Substitutions in a minibinder against a Sphingomonadaceae DUF1127 protein

We start with a 69-residue minibinder that lays two helices against a largely helical surface of its target, a DUF1127 domain-containing protein from Sphingomonadaceae. Every structure and binding effect here is a computational prediction, not a measurement.

The target: MKRGPLRRWRERGGRNVRLLLPFDDIMEFAFALLSLSPTELEGLGWTFADRKRLLDHFLRSGKAAQGVAPDRLGTMPIALNLPQRDVDRLQYFARRELPKAASNAGMIDRVLAALDRASHR

The starting design: SKKKNGNMTEEERKEEIKELPVDIMELMDDFLELYGEYAESTGSKKQLKKIQKDIKKVRKELKEEKAKL

Co-folded model of the target and the binder:
């Protein structure tokens, strides 16, 4: 009765969005997420479960690239398939916190560009 | 009610902090295992050391937060 599925699945956050990032960028992004303090996580409006779910997805996606030659793996595009809401969460983090947690300007630029494109689909 | 919208009470925050070390340490270990295999294979020890330094800082912060509980 209250499960109005027609209404729920038509929302932006009900569809998965494909985010493509190099393996090395995903690893650095994941370590930046791991470095969040409880205060920073609260400031983003995330629960610990939100972070854990996102990191579990990053880990599984990165493991899918095992077997690729090491000299090619770092730049291999890895697909993350996330609900739009989670992409929006990552974009908000990347704009506000990622430059503080990381010094790799190339990674930061690639992550922001990929998230910006994915957030508007 | 008010906690569901991303607004955390102090009680919810304290409970999440108690669970944080276990969940985060498991994830750190898994990511270090995944990345460490590639860093050793490619000879990227400098990047691995940087990540280990960052992880050491986070572990220190988690210990300080846990000690307050």
């Amino acid at each position: 009765m209250k499960r109005g599925p027609l209404r729920r699945w038509r929302e932006r956050g009900g569809r998965n969005v494909r985010l493509l990032l190099p393996f090395d960028d995903i690893m650095e992004f994941a370590f930046a997420l791991l470095s969040l303090s409880p205060t920073e996580l609260e400031g983003l409006g995330w629960t610990f479960a939100d972070r854990k779910r996102l990191l579990d997805h990053f880990l599984r996606s990165g493991k899918a690239a095992q077997g690729v030659a090491p000299d090619r793996l770092g730049t291999m595009p890895i697909a993350l398939n996330l609900p739009q809401r989670d992409v929006d969460r990552l974009q908000y983090f990347a704009r506000r916190e990622l430059p503080k947690a990381a010094s790799n300007a190339g990674m930061i630029d690639r992550v922001l560009a990929a998230l910006d494109r994915a957030s508007h689909r | 009610s008010k906690k569901k919208n991303g607004n955390m009470t102090e009680e919810e925050r304290k409970e999440e902090i108690k669970e944080l070390p276990v969940d985060i340490m498991e994830l750190m270990d898994d990511f270090l295992e995944l990345y460490g295999e590639y860093a050793e294979s490619t000879g990227s020890k400098k990047q691995l050391k940087k990540i280990q330094k960052d992880i050491k800082k986070v572990r220190k912060e988690l210990k300080e937060e846990k000690a307050k509980l």

The binder's first helix makes most of the contacts. Its Phe31 sits among target Met27, Ala30, Phe31, Leu34, Leu55, Phe58 and Leu59, while the second helix rests on target Phe31 and Ser35. We compare each design with the baseline, the best so far. Substitutions are always in the binder.

1. Should we make I51Y, predicted recognition of the target improves greatly. In the second helix, isoleucine touches only target Phe31. Tyrosine keeps that contact, lies against target Glu28 and hydrogen-bonds to its backbone. Covering more of this target helix may be what helps, and I51Y joins the baseline.

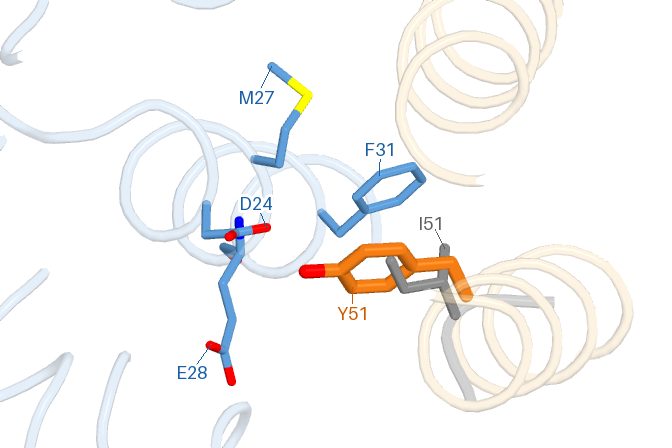
I51Y, with the old side chain in gray, the new one in orange, and target Asp24, Met27, Glu28 and Phe31 in blue. Here and below, any dashes link polar atoms that lie close in one sampled model; the discussion ignores those that don't recur across predictions.

2. The sequence containing Y35G/I55F/V58M is predicted to bind far more loosely. The original residues cover target Phe23, Met27, Phe31, Leu34 and Ser35, but this design cannot be placed reliably. Glycine removes a ring and may loosen the first helix, while the larger side chains may crowd the second.

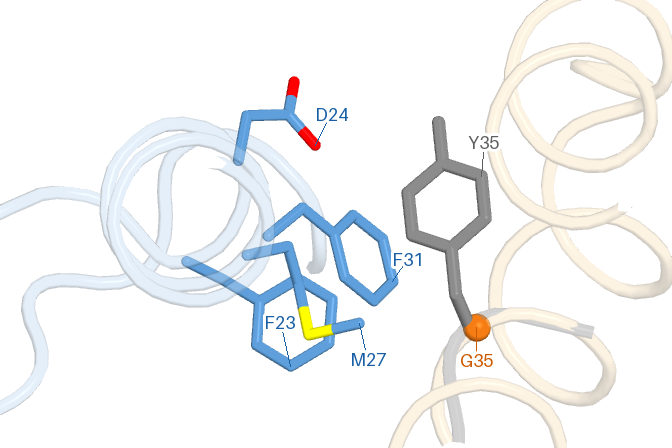
Y35G with target Phe23, Asp24, Met27 and Phe31.

3. We evaluate S44K, and this binder is expected to bind about as strongly as the baseline. Serine has no lasting target partner, whereas lysine forms a salt bridge with target Asp24. Binder Tyr35 meanwhile leaves target Phe23, which may offset any gain. The baseline stands.

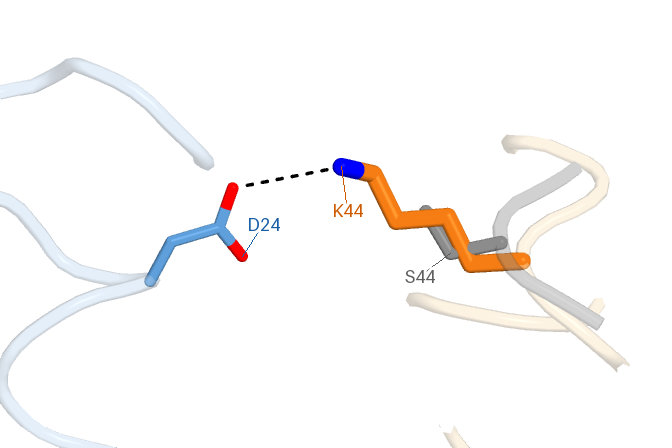
S44K with target Asp24.

4. The computed effect of D23E/S41A/T42M on binding is roughly neutral. Binder Ala41 and Met42 gain contact with Pro70 in a target loop, and the methionine also reaches target Asp71. Position 23, however, nearly lets go of target Lys52. We keep none of these substitutions.

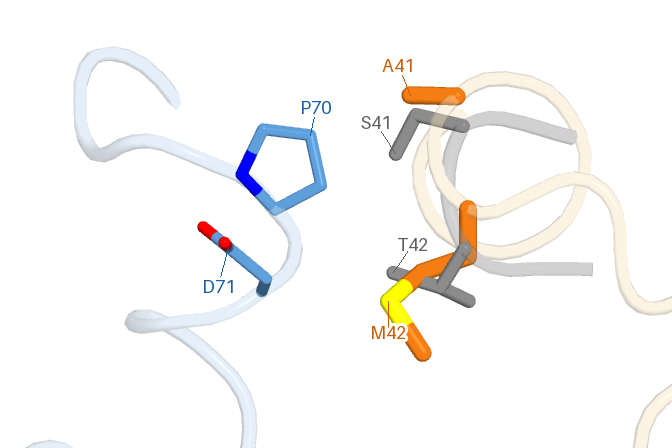
T42M and S41A with target Pro70 and Asp71.

5. Should M28F be made, recognition is predicted to deteriorate. The ring keeps methionine's contact with target Leu34 and adds target Phe31, but binder Ile24 loses target Arg51 and binder Ile55 loses target Leu34. A rigid ring here may displace its neighbors, so methionine stays.

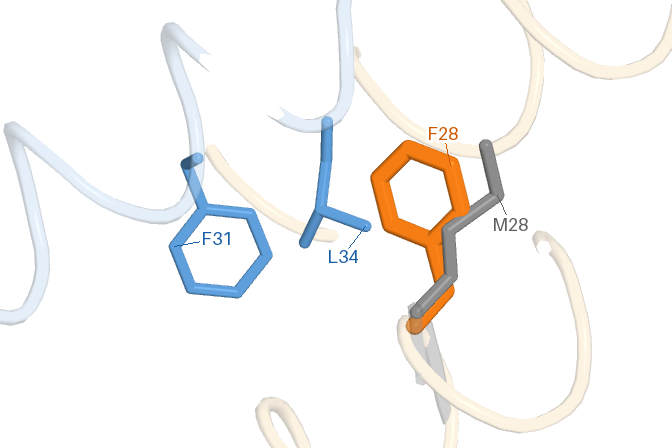
M28F with target Phe31 and Leu34.

6. The sequence containing L20R/L32T/E37D/Y51E binds with much the same modelled tightness. Binder Arg20 still meets target Phe48, while Thr32 only grazes target Phe31. Binder Glu51 keeps that same target ring but loses the hydrogen bond and brings a like charge near target Glu28. New contacts, including binder Gln47 against target Glu28, may compensate. The baseline is unchanged.

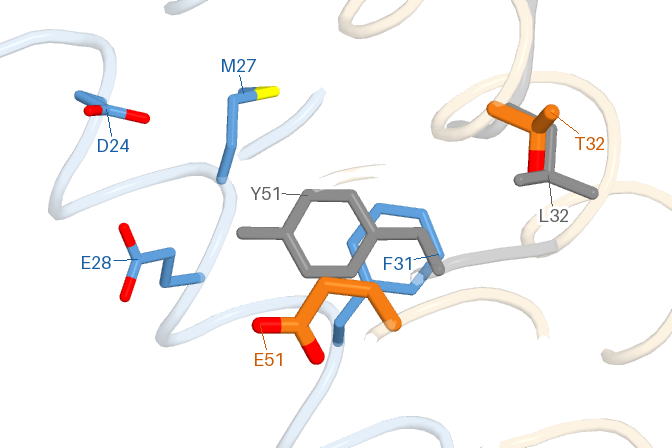
Y51E and L32T with target Asp24, Met27, Glu28 and Phe31.

7. Next we evaluate V58A, which is predicted to bind about as strongly as the baseline. Valine rests on target Ser35, and alanine only brushes target Leu34 and Ser35. That contact seems to contribute little, and the substitution is not adopted.

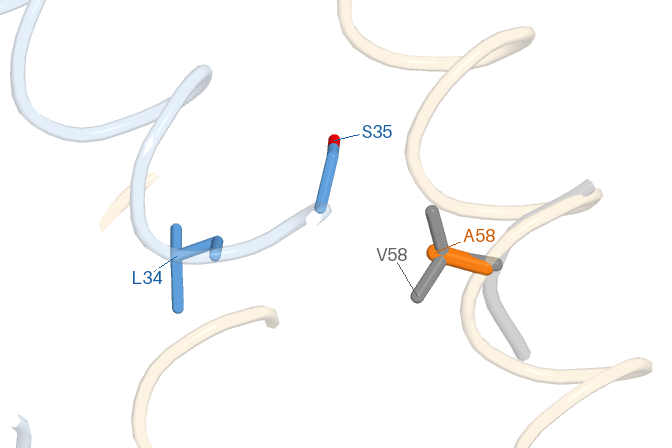
V58A with target Leu34 and Ser35.

8. The predicted effect of T42A on binding is detrimental. Alanine touches target Pro70, where threonine has no consistent contact, and binder Tyr35 loses target Phe23. The same loss is tolerated in design 3, so the contacts do not explain this result. The baseline keeps threonine.

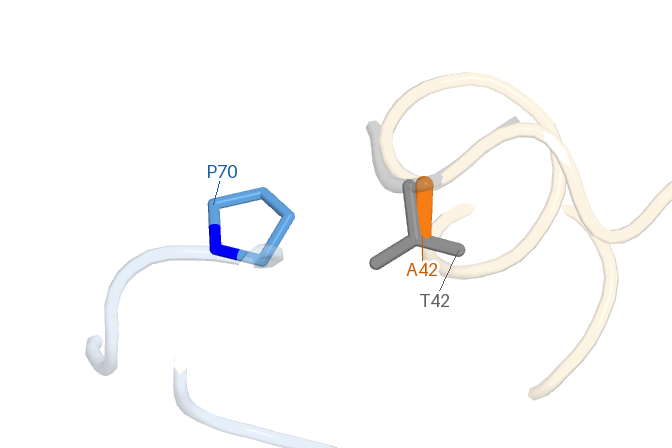
T42A with target Pro70.

9. Should we make L20I/L27W/Y51W/V58Q, modelled recognition deteriorates sharply. Binder Leu27 lies on target Lys52 and Leu55. Tryptophan there spreads onto target Ala30 and Leu34, just the residues that binder Phe31 now loses. Competition for the central pocket is plausible, although any of the four substitutions could contribute. We set them aside.

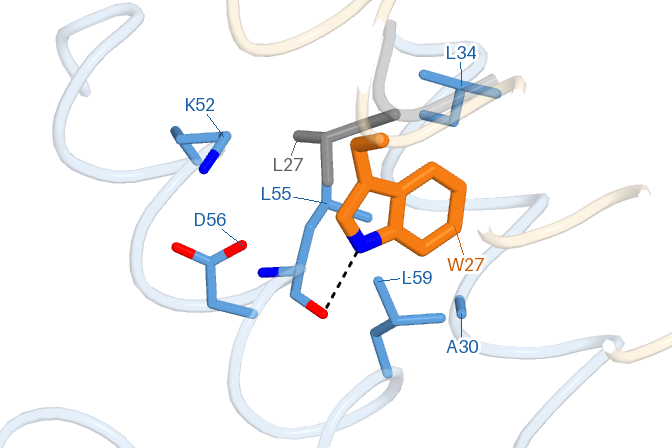
L27W with target Ala30, Leu34, Lys52, Leu55, Asp56 and Leu59.

10. The sequence containing I24V is expected to bind with essentially unchanged tightness. Isoleucine leans on target Arg51, while valine, one carbon smaller, only skims target Arg51 and Leu34. A small trim appears tolerable, but isoleucine stays.

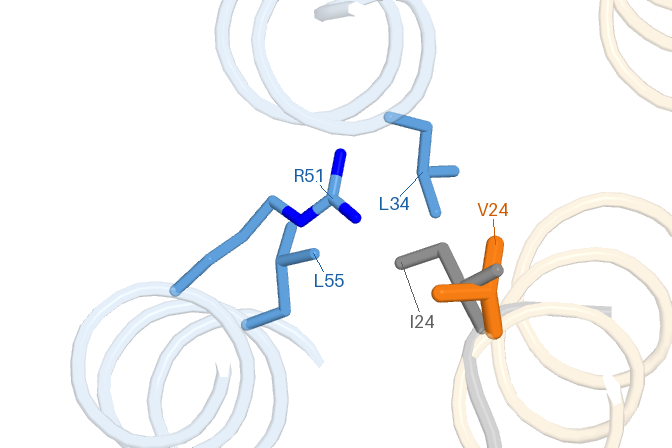
I24V with target Leu34, Arg51 and Leu55.

11. We evaluate I24P/M28F/I55V, and predicted binding is far weaker than the baseline's. Position 24 loses target Arg51, position 55 loses target Phe31, and binder Asp23 leaves target Lys52. Proline lacks a backbone hydrogen-bond donor and may distort the first helix, and M28F is already unfavorable alone. None is kept.

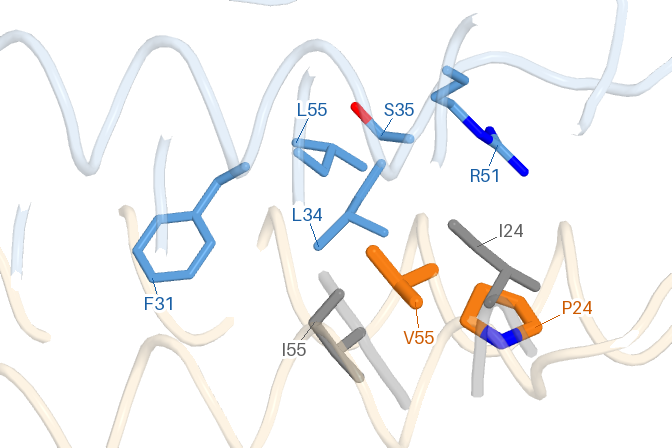
I55V and I24P with target Phe31, Leu34, Ser35, Arg51 and Leu55.

12. The effect of L20H/D23I/F31Y on computed binding is about neutral. Binder Tyr31 retains the whole pocket and adds hydrogen bonds to the backbone of target Leu55 and Leu59, perhaps just repaying the cost of burying a hydroxyl. Positions 20 and 23 still meet target Phe48 and Lys52, respectively. The baseline holds.

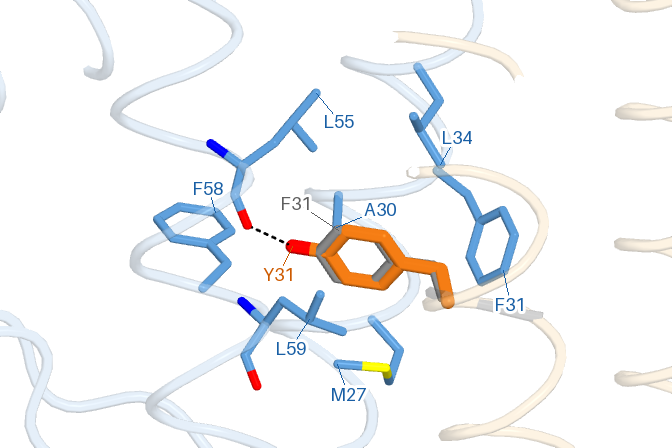
F31Y with target Met27, Ala30, Phe31, Leu34, Leu55, Phe58 and Leu59.

13. Should D23A/D30S/L34F/E37Q be made, recognition is expected to continue largely unaltered. Binder Phe34 meets the same partners as leucine, including target Met27, Gly62 and Gln66, suggesting room for a ring. Binder Ala23 still reaches target Lys52, while Ser30 scarcely reaches target Leu59. Nothing carries forward.

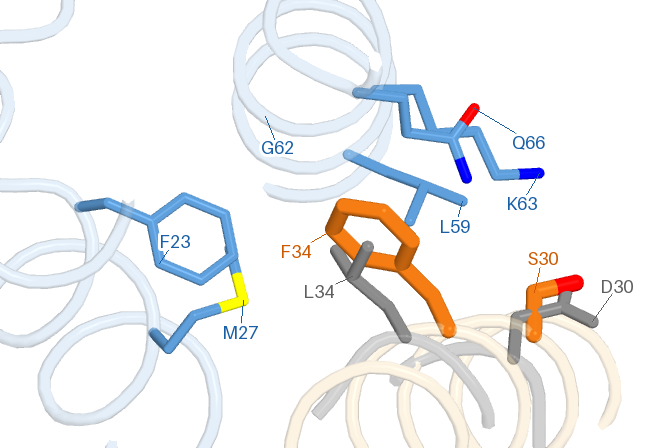
L34F and D30S with target Phe23, Met27, Leu59, Gly62, Lys63 and Gln66.

14. The sequence containing P21A/T42A/S44K/E65Y is predicted to bind more tightly and becomes the baseline. None of the old residues holds a steady target contact. Now binder Tyr65 lies on target Pro38, Lys44 pairs with target Asp24, and Ala42 meets target Pro70, although binder Tyr51 loses its hydrogen bond. Alone, S44K is neutral and T42A unfavorable. That points toward the new ring or the removal of proline from the first helix, but neither is tested separately.

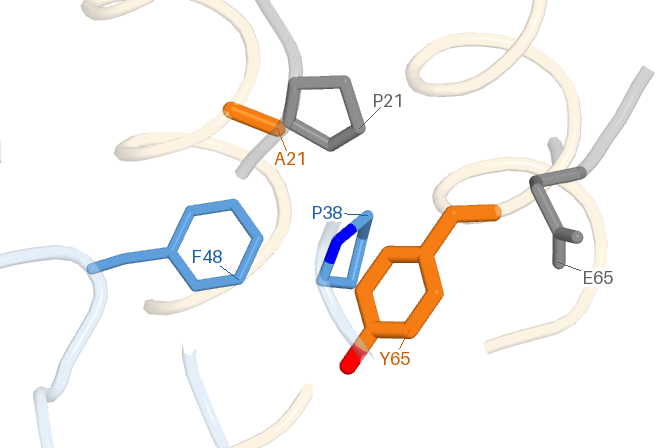
E65Y and P21A with target Pro38 and Phe48.

15. We evaluate D30E/L32V/V58A, and this binder is modelled to bind more strongly than the baseline, which it replaces. Glutamate, longer than aspartate, keeps target Leu59 and adds a salt bridge to target Lys63. The smaller binder Val32 and Ala58 retain target Phe31 and Ser35, respectively. The gain belongs to the combination, since nothing isolates the bridge.

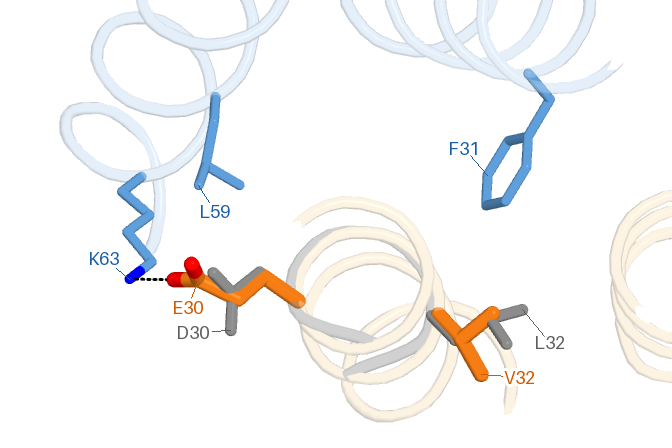
D30E and L32V with target Phe31, Leu59 and Lys63.

16. The predicted effect of E37H on binding is close to neutral. Glutamate hydrogen-bonds to target Gln66, and histidine finds no stable partner. The bond seems dispensable, perhaps because water can replace it. Glutamate stays.

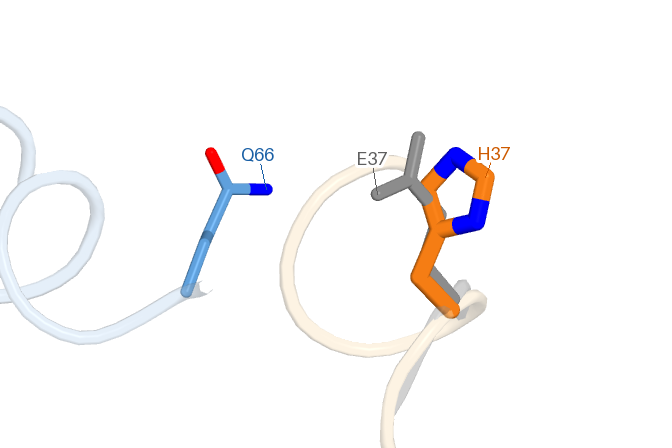
E37H with target Gln66.

17. Should we make A21L/E30D/V32L, computed recognition remains about the same. The bridge to target Lys63 disappears, binder Leu21 settles on target Phe48, and binder Leu62 shifts from there to target Pro38. Either the new packing compensates, or the two reversed substitutions matter little. We retain the baseline.

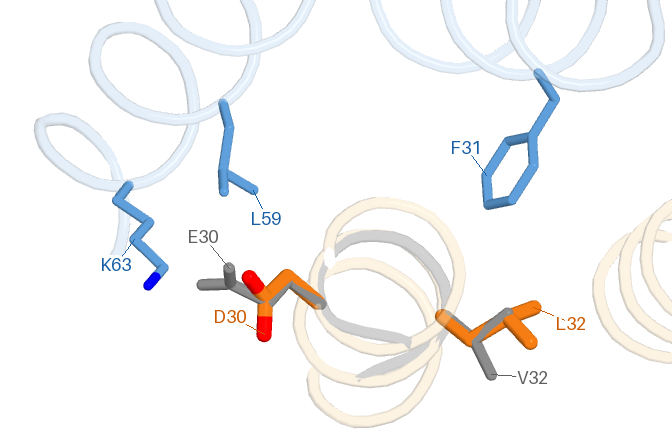
E30D and V32L with target Phe31, Leu59 and Lys63.

18. The sequence containing E61K binds with little change in predicted tightness. Both side chains only graze Ser37 in a target loop, which may be why reversing the charge matters so little. We leave it out.

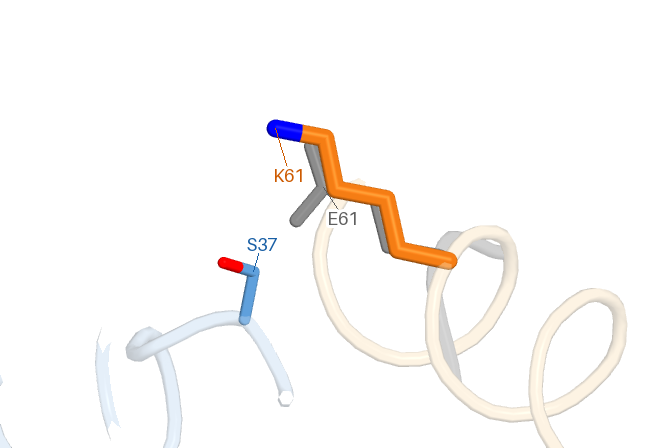
E61K with target Ser37.

19. We evaluate L34A/Y51L/A58L/Y65L, and this binder is expected to bind far more weakly than the baseline. Binder Ala34 gives up leucine's packing against target Met27, Gly62, Lys63 and Gln66, making only a backbone hydrogen bond to the last. Position 51 loses target Glu28, position 65 loses target Pro38, and position 58 moves from target Ser35 to Leu34 and Arg51. Lost packing at several sites probably explains the drop.

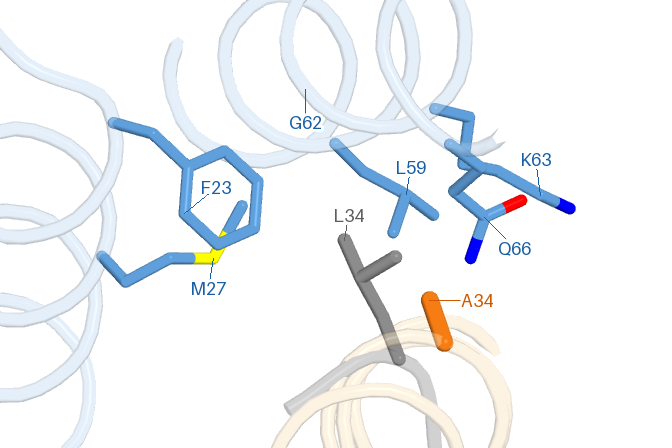
L34A with target Phe23, Met27, Leu59, Gly62, Lys63 and Gln66.

The best overall is design 15, which carries P21A/D30E/L32V/T42A/S44K/I51Y/V58A/E65Y. It is predicted to bind far better than the start, with a confidently modelled interface.

Its sequence: SKKKNGNMTEEERKEEIKELAVDIMELMDEFVELYGEYAESAGKKKQLKKYQKDIKKARKELKEYKAKL

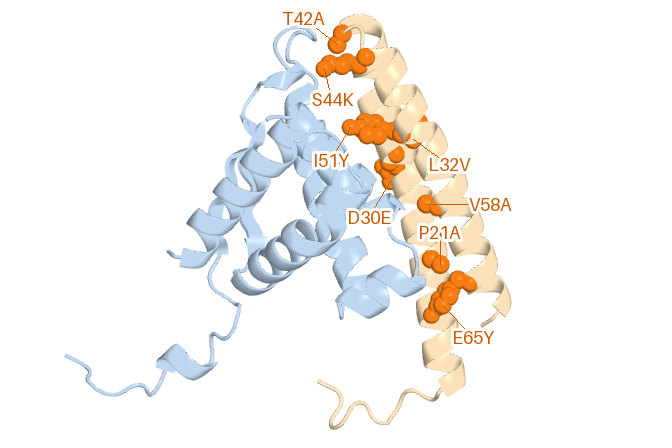
The final complex, with the target in pale blue, the binder in pale orange and side chains that differ from the start as orange spheres.

So what does this target want? The predictions favor a hydrophobic face on the binder's first helix, with phenylalanine or tyrosine at 31 in the central pocket, aliphatic residues at 24 and 27, methionine at 28, leucine or phenylalanine at 34, and tyrosines at 35 and 38. On the second helix, tyrosine in place of isoleucine at 51 gives the clearest single gain, though glutamate is tolerated in one combination, and binder Ile55 covers target Phe31 and Leu34. Binder Ala21, Tyr65 and charged partners for target Asp24 and Lys63 are supported only as parts of groups.

The predictions disfavor phenylalanine at binder position 28 and T42A on its own. With less certainty, because these come in combinations, they also argue against proline at 24, tryptophan at 27, alanine at 34 and glycine at 35. Overall they favor intact helices and a filled but uncrowded core, and an extra hydrogen bond or salt bridge is no guarantee of a gain.